User: The target is a Crp/Fnr family transcriptional regulator from Gammaproteobacteria, possibly just one domain of it. The binder is an 81-residue minibinder.

Target sequence: MEMLNLNKGRKQSAELVKLFEQLDAPSRRSLLDYAQWLAERGGRRTDEAEPDAPTRPLDIPRPESESVIKAIKRLSATYPMIDRGKLFNQTSTLMTQHVMQGREAADIIDELEALFRAEFEKLEGAE

Starting binder: QVIAEFLNPEQKKIIQKYIRAFMYYIEKIFNNDDDPDAEAKILDSLIEEIKEIVKEGPNMSPEELEKELEKLLKKFFESDN

The two are predicted to dock like this:
């Protein structure tokens, strides 16, 4: 059961990539847009802020050393009330700075923590 | 360290596009809490492979860079080779 994530995802993803490669450029763009729409709307379980979802950040300690991706996963778990897609552009931009501009992981993670906290505070203040 | 200074705008756009794609798939696939240490190892390895392709980026045409990043994306999603 625990290995289902990688093998099943890889087989289905390989089929998707194969189809994607057969498409022309406008159709590839349309497929990516539609896939994102499905993931945000109807293609996943209700993991929006359900009544049962935590309303406060969980207490997950920051390791002394971690990668940027691991930190994003940790912060997503720390703030389950934040919509996964809402910070995607900003987290992807920070990852790009890490990978392309060589910014150190610790500095990127500091900004990620501020980003998630600021978004949580907006949710609290908007209500 | 300052590899972005040696990349042209088209190379930068390609890298940004694929980092977004990797981030999306990583989040979707590695949302498994059963074995955090194994997940961390996979994530670290994937990041290092991305960094190596980006490091070679100034020496690649945009087409070559896209092909290498696409190859890494396919490698991640193909179970049979």

Where is the site?

Advisor: It is a mostly helical surface of the target, taking in Ser67 to Lys73 and Arg84 to Gln101, and it faces the binder's first two helices and N-terminal loop. All structures and binding effects here come from prediction, not from laboratory measurement.

User: Each candidate adds mutations to the incumbent, the best binder so far. How do you rate E27Q, I42Q and F76R?

Advisor: Neutral, most likely, so the starting binder stays. Binder Glu27 packs against target Arg84, while glutamine only grazes it, and positions 42 and 76 make no steady contact in either form. The pose shifts, and a lost salt bridge to target Lys73 may be offset by new packing on Ile69 and Thr91.

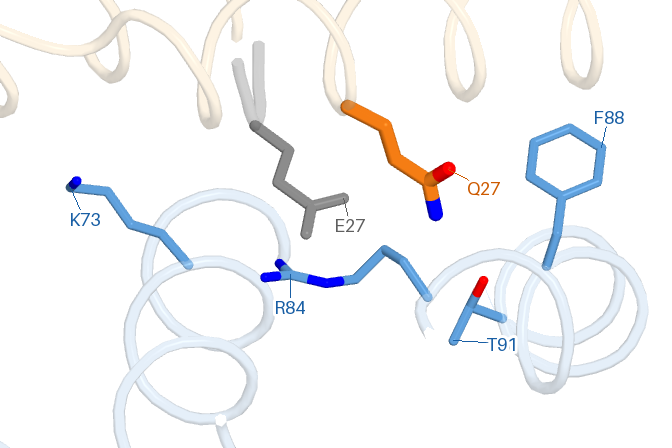
E27Q near target Arg84, Phe88 and Thr91, with the old side chain gray, the new one orange and target residues blue. The close-ups each come from a single predicted structure, whose polar contacts are dashed; the description keeps to bonds found in a majority of the models.

User: With M23S, Y24I and N31E, would the complex be more or less stable?

Advisor: Less stable, by prediction. Binder Met23 lies against target Phe88 and Met95, but the short serine reaches only Phe88. In the shifted pose, binder Ile24 adds contacts with target Asp33 and Tyr34, and binder Glu31 pairs with target Arg41. Those gains apparently fail to repay the lost hydrophobic packing.

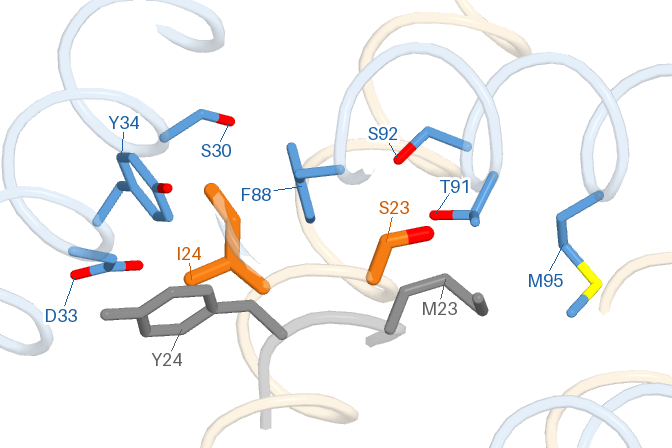
M23S and Y24I with target Asp33, Tyr34, Phe88 and Met95.

User: How would Q16N, I19F and M23D change engagement with the target?

Advisor: They are predicted to weaken it greatly. Binder Asn16 stays peripheral, and Phe19 keeps isoleucine's partners, target Met95, Thr96 and Val99. Binder Asp23 hydrogen-bonds to target Ser92 but gives up Met95, and binder Arg20 loses its contacts as the pose moves. A charge in this oily patch is plausibly costly.

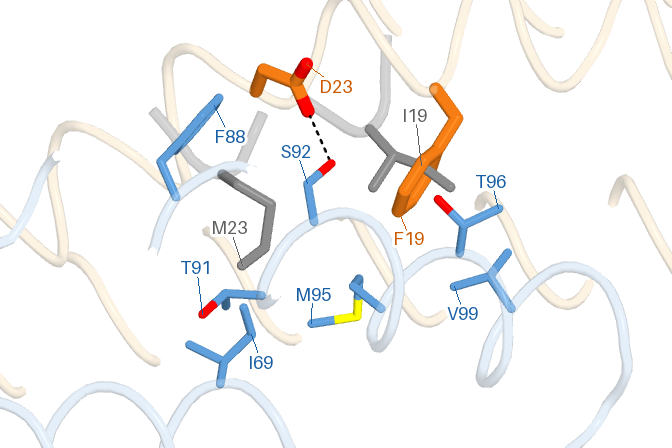
I19F and M23D among target Phe88, Ser92, Met95 and Val99.

User: Do A4S, Q16R and A40I undermine what the incumbent does well?

Advisor: No, they are predicted to build on it, and this candidate becomes the incumbent. Binder Ser4 keeps the backbone hydrogen bond to target Met100, with less packing, while Arg16 only brushes that area. Binder Ile40 reaches target Lys73 as well as alanine's partner, Lys70. Covering the lysines' hydrocarbon stems may help, though no mutation is tested alone.

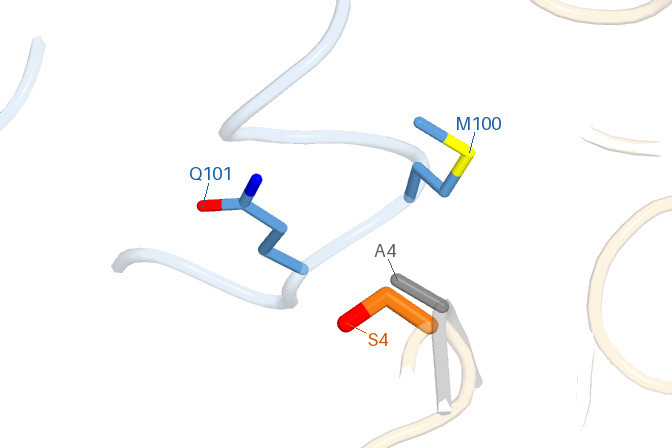
A4S beside target Met100 and Gln101.

User: Do I15L, R20G, Y24F and I47T disrupt association?

Advisor: Yes, modelled association suffers. Binder Leu15 and Phe24 keep their respective partners, target Met100 and Phe88. However, Gly20 has no side chain to replace arginine's packing on Phe88, and the smaller, polar Thr47 only skims target Ile69 and Met95, where isoleucine packs. Thinner cover of these hydrophobic residues is a likely cause.

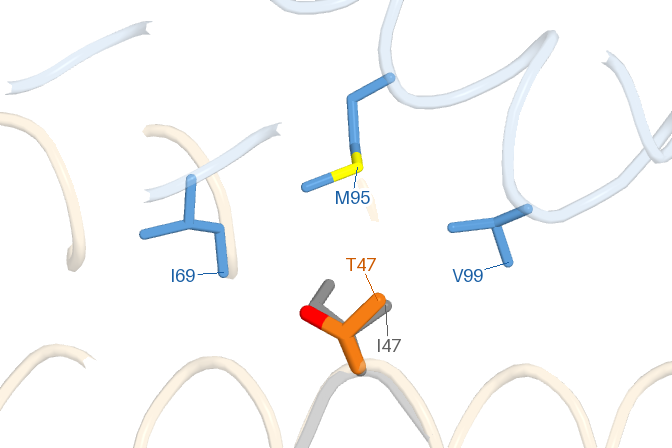
I47T near target Ile69, Met95 and Val99, with the old binder laid onto the new pose.

User: Is the variant with E27R, D44I and K51T a stronger binder?

Advisor: No, it is predicted to be far weaker, and its placement is too uncertain to describe new contacts. In the incumbent, binder Glu27 forms a salt bridge with target Arg84, while Asp44 and Lys51 hydrogen-bond to target Ser67 and His98. All three change at once, and arginine at 27 might repel Arg84.

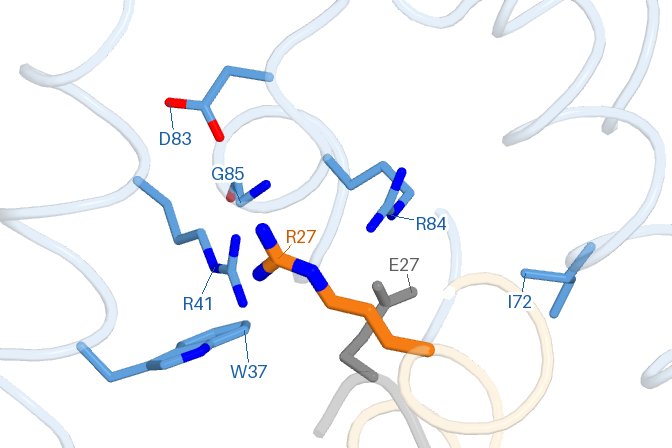
E27R near target Arg84, with the variant laid onto the earlier design's pose.

User: How do you rate K17R, F30L, L43M and I47L?

Advisor: Beneficial, most likely, and all four are carried into a new incumbent. Binder Arg17, like the lysine, has no steady contact. Binder Leu30 keeps target Ile72 and Lys73 but drops a hydrogen bond, Leu47 keeps target Met95, and positions 30, 43 and 47 all ease off target Ile69. These losses don't explain the gain, though new packing elsewhere on target Lys73, Phe88 and Thr91 might.

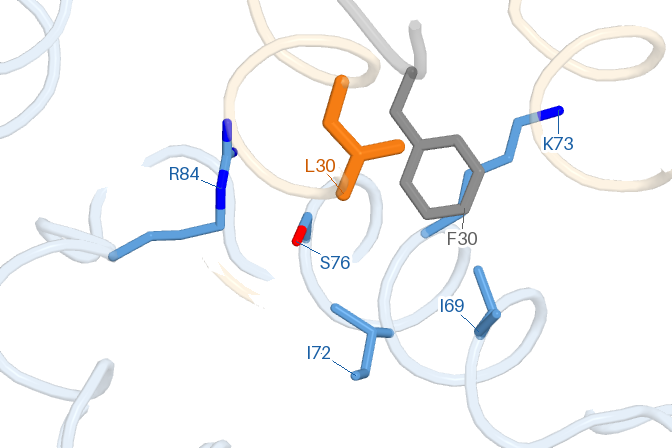
F30L beside target Ile69, Ile72 and Lys73.

User: Would E27F, N31D and A38R make the complex more or less stable?

Advisor: About equally stable in the prediction, so the incumbent stays. Binder Phe27 gives up the salt bridge to target Arg84 but packs on Arg84, Phe88 and Thr91. Binder Asp31 turns asparagine's hydrogen bond with Arg84 into a salt bridge, perhaps compensating. Position 38 remains out of contact.

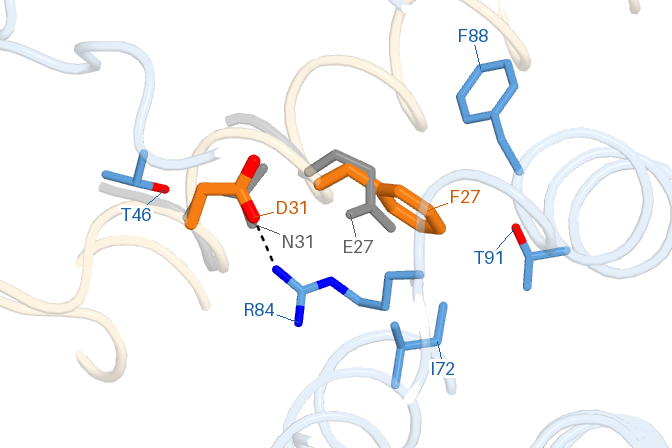
E27F and N31D around target Arg84, Phe88 and Thr91, with the old binder laid onto the new pose.

User: What would R20Y, E27K, N31Q and V54L do to engagement?

Advisor: They are expected to weaken it. Binder Tyr20 packs on target Phe88 and Ser92 but lacks arginine's hydrogen bond to Asn89. Binder Lys27 and Gln31 both let go of target Arg84, and Leu54 loosens valine's contact with target Val99. Leaving Arg84 without a partner may contribute.

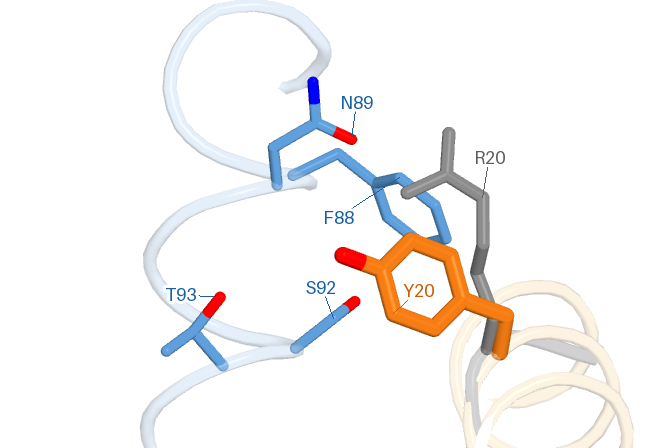
R20Y near target Phe88, Asn89 and Ser92.

User: Do V2I, I15L, E27S and K51M undermine the incumbent's strengths?

Advisor: Yes, predicted binding falls. Binder position 2 stays marginal, and Leu15 still touches target Met100. Binder Ser27 loses the salt bridge to target Arg84 and most contact with Phe88. Binder Met51 keeps target Val99 but loses His98, probably because it lacks lysine's hydrogen-bonding amine.

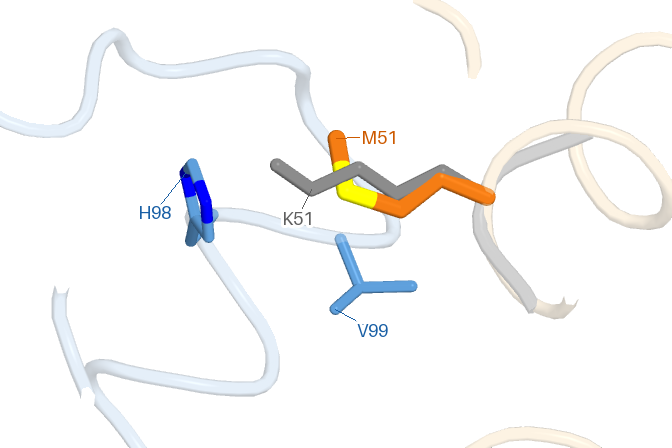
K51M beside target His98 and Val99, with the old binder laid onto the new pose.

User: Is association disrupted by R16H, N31W, K51V and V54L?

Advisor: Yes, severely, according to the prediction. Binder His16 retreats from target Met100, where the incumbent's arginine now packs. Binder Trp31 trades a hydrogen bond with target Arg84 for packing, Val51 loses target His98, and Leu54 only grazes target Val99. The pose shifts and binder Glu27's salt bridge breaks, so polar anchoring seems to fail at both ends of the site.

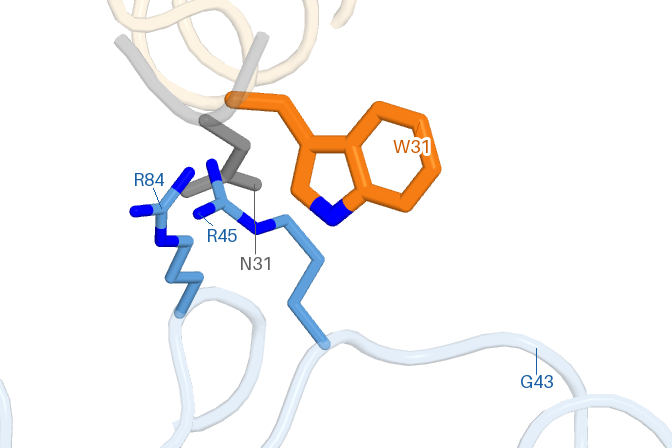
N31W near target Arg45 and Arg84, with the old binder laid onto the new pose.

User: Do M23Y, K28N, M43W and D44H give a stronger binder?

Advisor: No, a much weaker one is predicted. Binder Tyr23 gains a hydrogen bond to target Thr91 but leaves Met95, and Asn28 loses lysine's salt bridge to target Asp33. Binder Trp43 packs on target Ile69, and His44 retains the hydrogen bond to target Ser67. The bulkier side chains may force the shift in pose, which pulls binder Phe22 and Ile26 off Ile69.

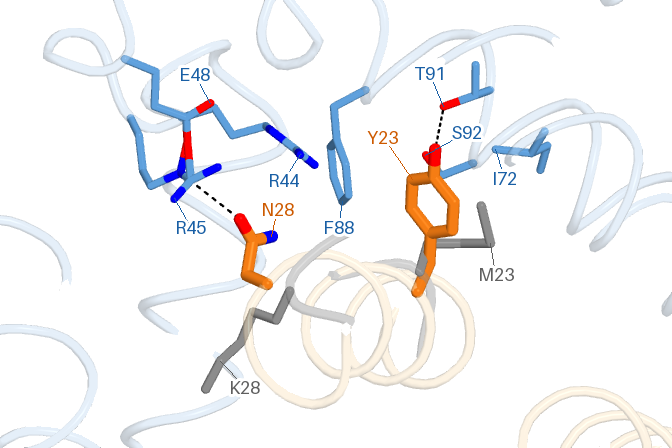
M23Y and K28N with target Arg44, Phe88 and Thr91, with the old binder laid onto the new pose.

User: How do you rate E27M, K28H, I40W and V54K?

Advisor: Very harmful, most likely. Binder Met27 and His28 lose the salt bridges to target Arg84 and Asp33, with Met27 settling on target Ile72. Binder Trp40 moves from target Ile69 and Lys73 to Ser67 and Lys70. Binder Lys54 loses target Val99, plausibly because a charged side chain suits that nonpolar neighbor poorly.

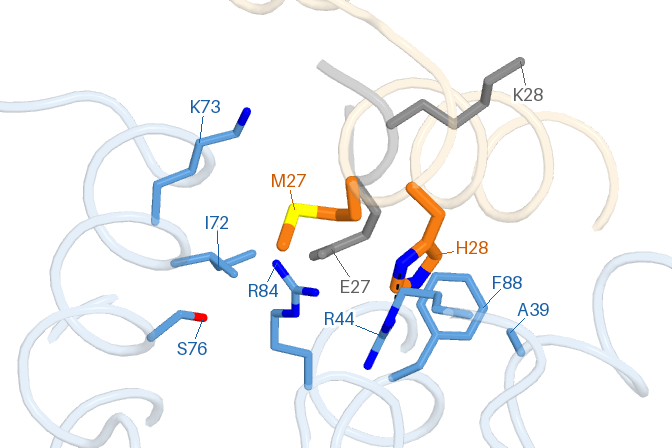
E27M and K28H near target Ile72, Arg84 and Phe88, with the old binder laid onto the new pose.

User: With I3K, R20A, I26M and D44L, is the complex more or less stable?

Advisor: Far less stable, as computed. Binder Lys3 and the neighboring Ser4 both lose their backbone hydrogen bonds to target Met100. Binder Ala20 is too short to reach target Asn89 or cover Phe88, and Leu44 swaps the bond to target Ser67 for packing on Ile69. Binder Met26 adds target Ile72 to its Ile69 contact, apparently too little to compensate.

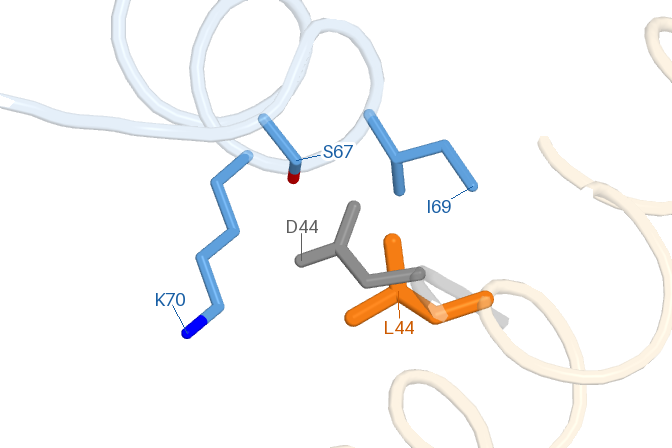
D44L beside target Ser67, Ile69 and Lys70.

User: How would I19M, D37Y and D44A affect engagement?

Advisor: They weaken predicted engagement sharply. Binder Met19 keeps target Met95 and Val99 but loses Thr96. Binder Tyr37 cannot replace aspartate's salt bridge to target Lys73, and Ala44 rests on target Ile69 instead of bonding to Ser67. Removing two acids from beside this lysine-bearing stretch may be the larger cost.

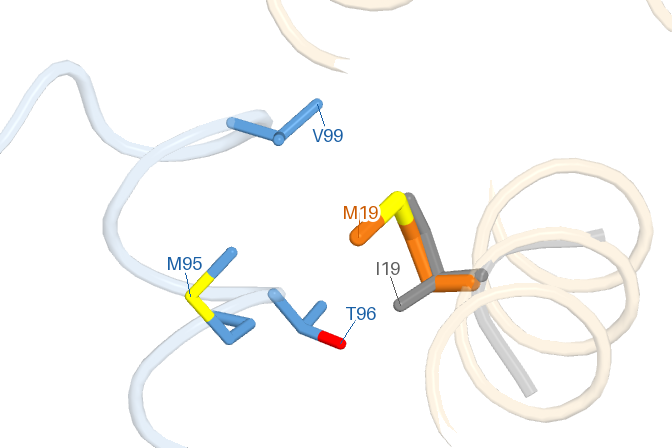
I19M against target Met95, Thr96 and Val99, with the old binder laid onto the new pose.

User: Do S4A, I15F, I40V and D44I undermine the incumbent?

Advisor: Yes, they lower predicted binding. Binder Ala4 and Phe15 preserve their contacts with target Met100, but the smaller Val40 loosens its hold on target Ile69 and Lys73. Binder Ile44 packs on target Ser67, Ile69 and Lys70 without the hydrogen bond. Added hydrophobic contact here again seems a poor substitute for aspartate.

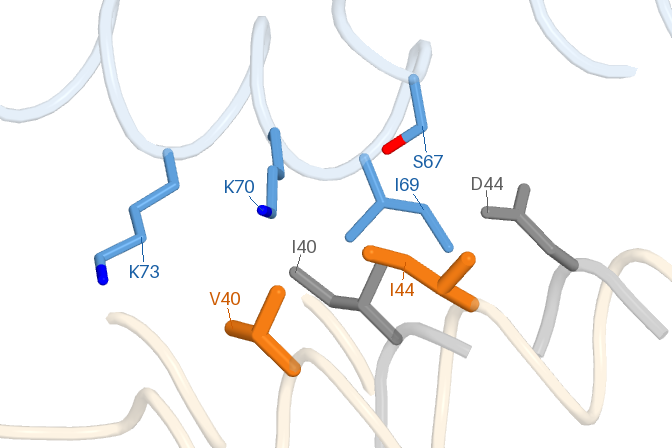
D44I and I40V with target Ser67, Ile69, Lys70 and Lys73.

User: Do I3P, I19T and N32A disrupt association?

Advisor: No, predicted association is about the same, and the incumbent stays. Binder Pro3 packs on target Met100 in place of a backbone hydrogen bond. Binder Thr19 loses target Val99 but keeps Met95 and Thr96, perhaps because it is branched like isoleucine. Binder Ala32, replacing a residue with no steady contact, just brushes target Trp37.

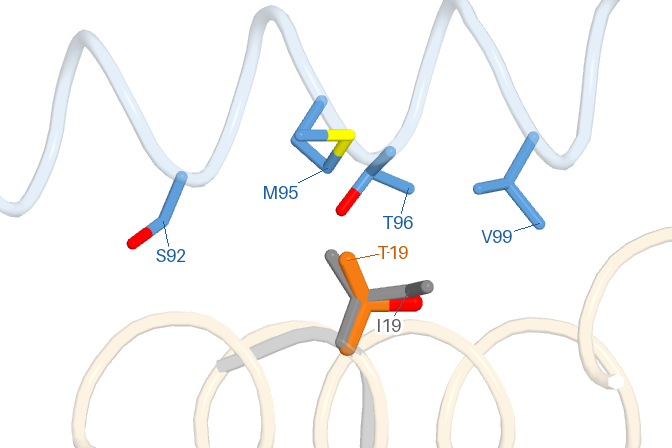
I19T near target Met95, Thr96 and Val99, with the old binder laid onto the new pose.

User: Which design is best overall?

Advisor: The one combining A4S, Q16R and A40I with K17R, F30L, L43M and I47L. It is predicted to bind far better than the start, with a confidently modelled interface.

Final binder: QVISEFLNPEQKKIIRRYIRAFMYYIEKILNNDDDPDAEIKIMDSLLEEIKEIVKEGPNMSPEELEKELEKLLKKFFESDN

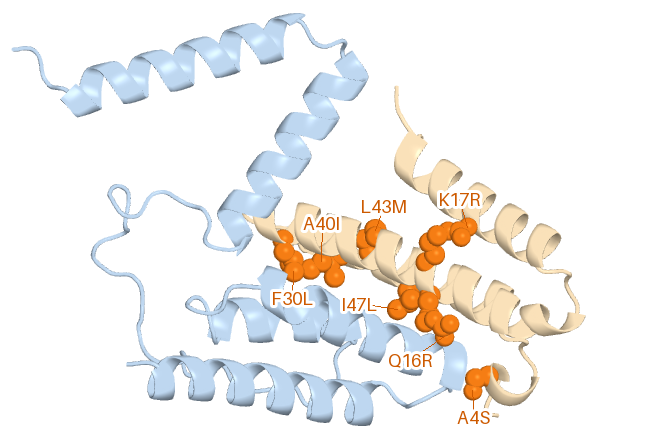
The final complex, with the target pale blue, the binder pale orange and side chains that differ from the start as orange spheres.

User: What does this target want from a binder?

Advisor: The predictions favor a hydrophobic core with polar anchors around it, though grouped mutations leave individual roles inferred. In the core, binder Met23 spans target Phe88 and Met95, supported by Tyr24 and by Ile19 and Leu47, respectively. Binder Phe22, Ile26, Leu30 and Ile40 cover the target's Ile69 to Lys73 stretch, and the compact Val54 meets target Val99. Binder Leu7 and Ile15 pack on target Met100, which the N-terminal backbone also holds by hydrogen bonds.

Around that core, the favored pairs, binder first, are Arg20 with Asn89, Lys28 with Asp33, Asp37 with Lys73, Asp44 with Ser67 and Lys51 with His98. Target Arg84 appears to suit an acid at binder position 27 or 31, although Gln27 is tolerated in the starting design.

The predictions argue against a positive charge at binder position 27, small polar residues or tyrosine at 23, and longer side chains at 54. Above all, avoid trading polar anchors for extra packing: every candidate that replaces binder Arg20, Asp44 or Lys51 is predicted to bind more weakly.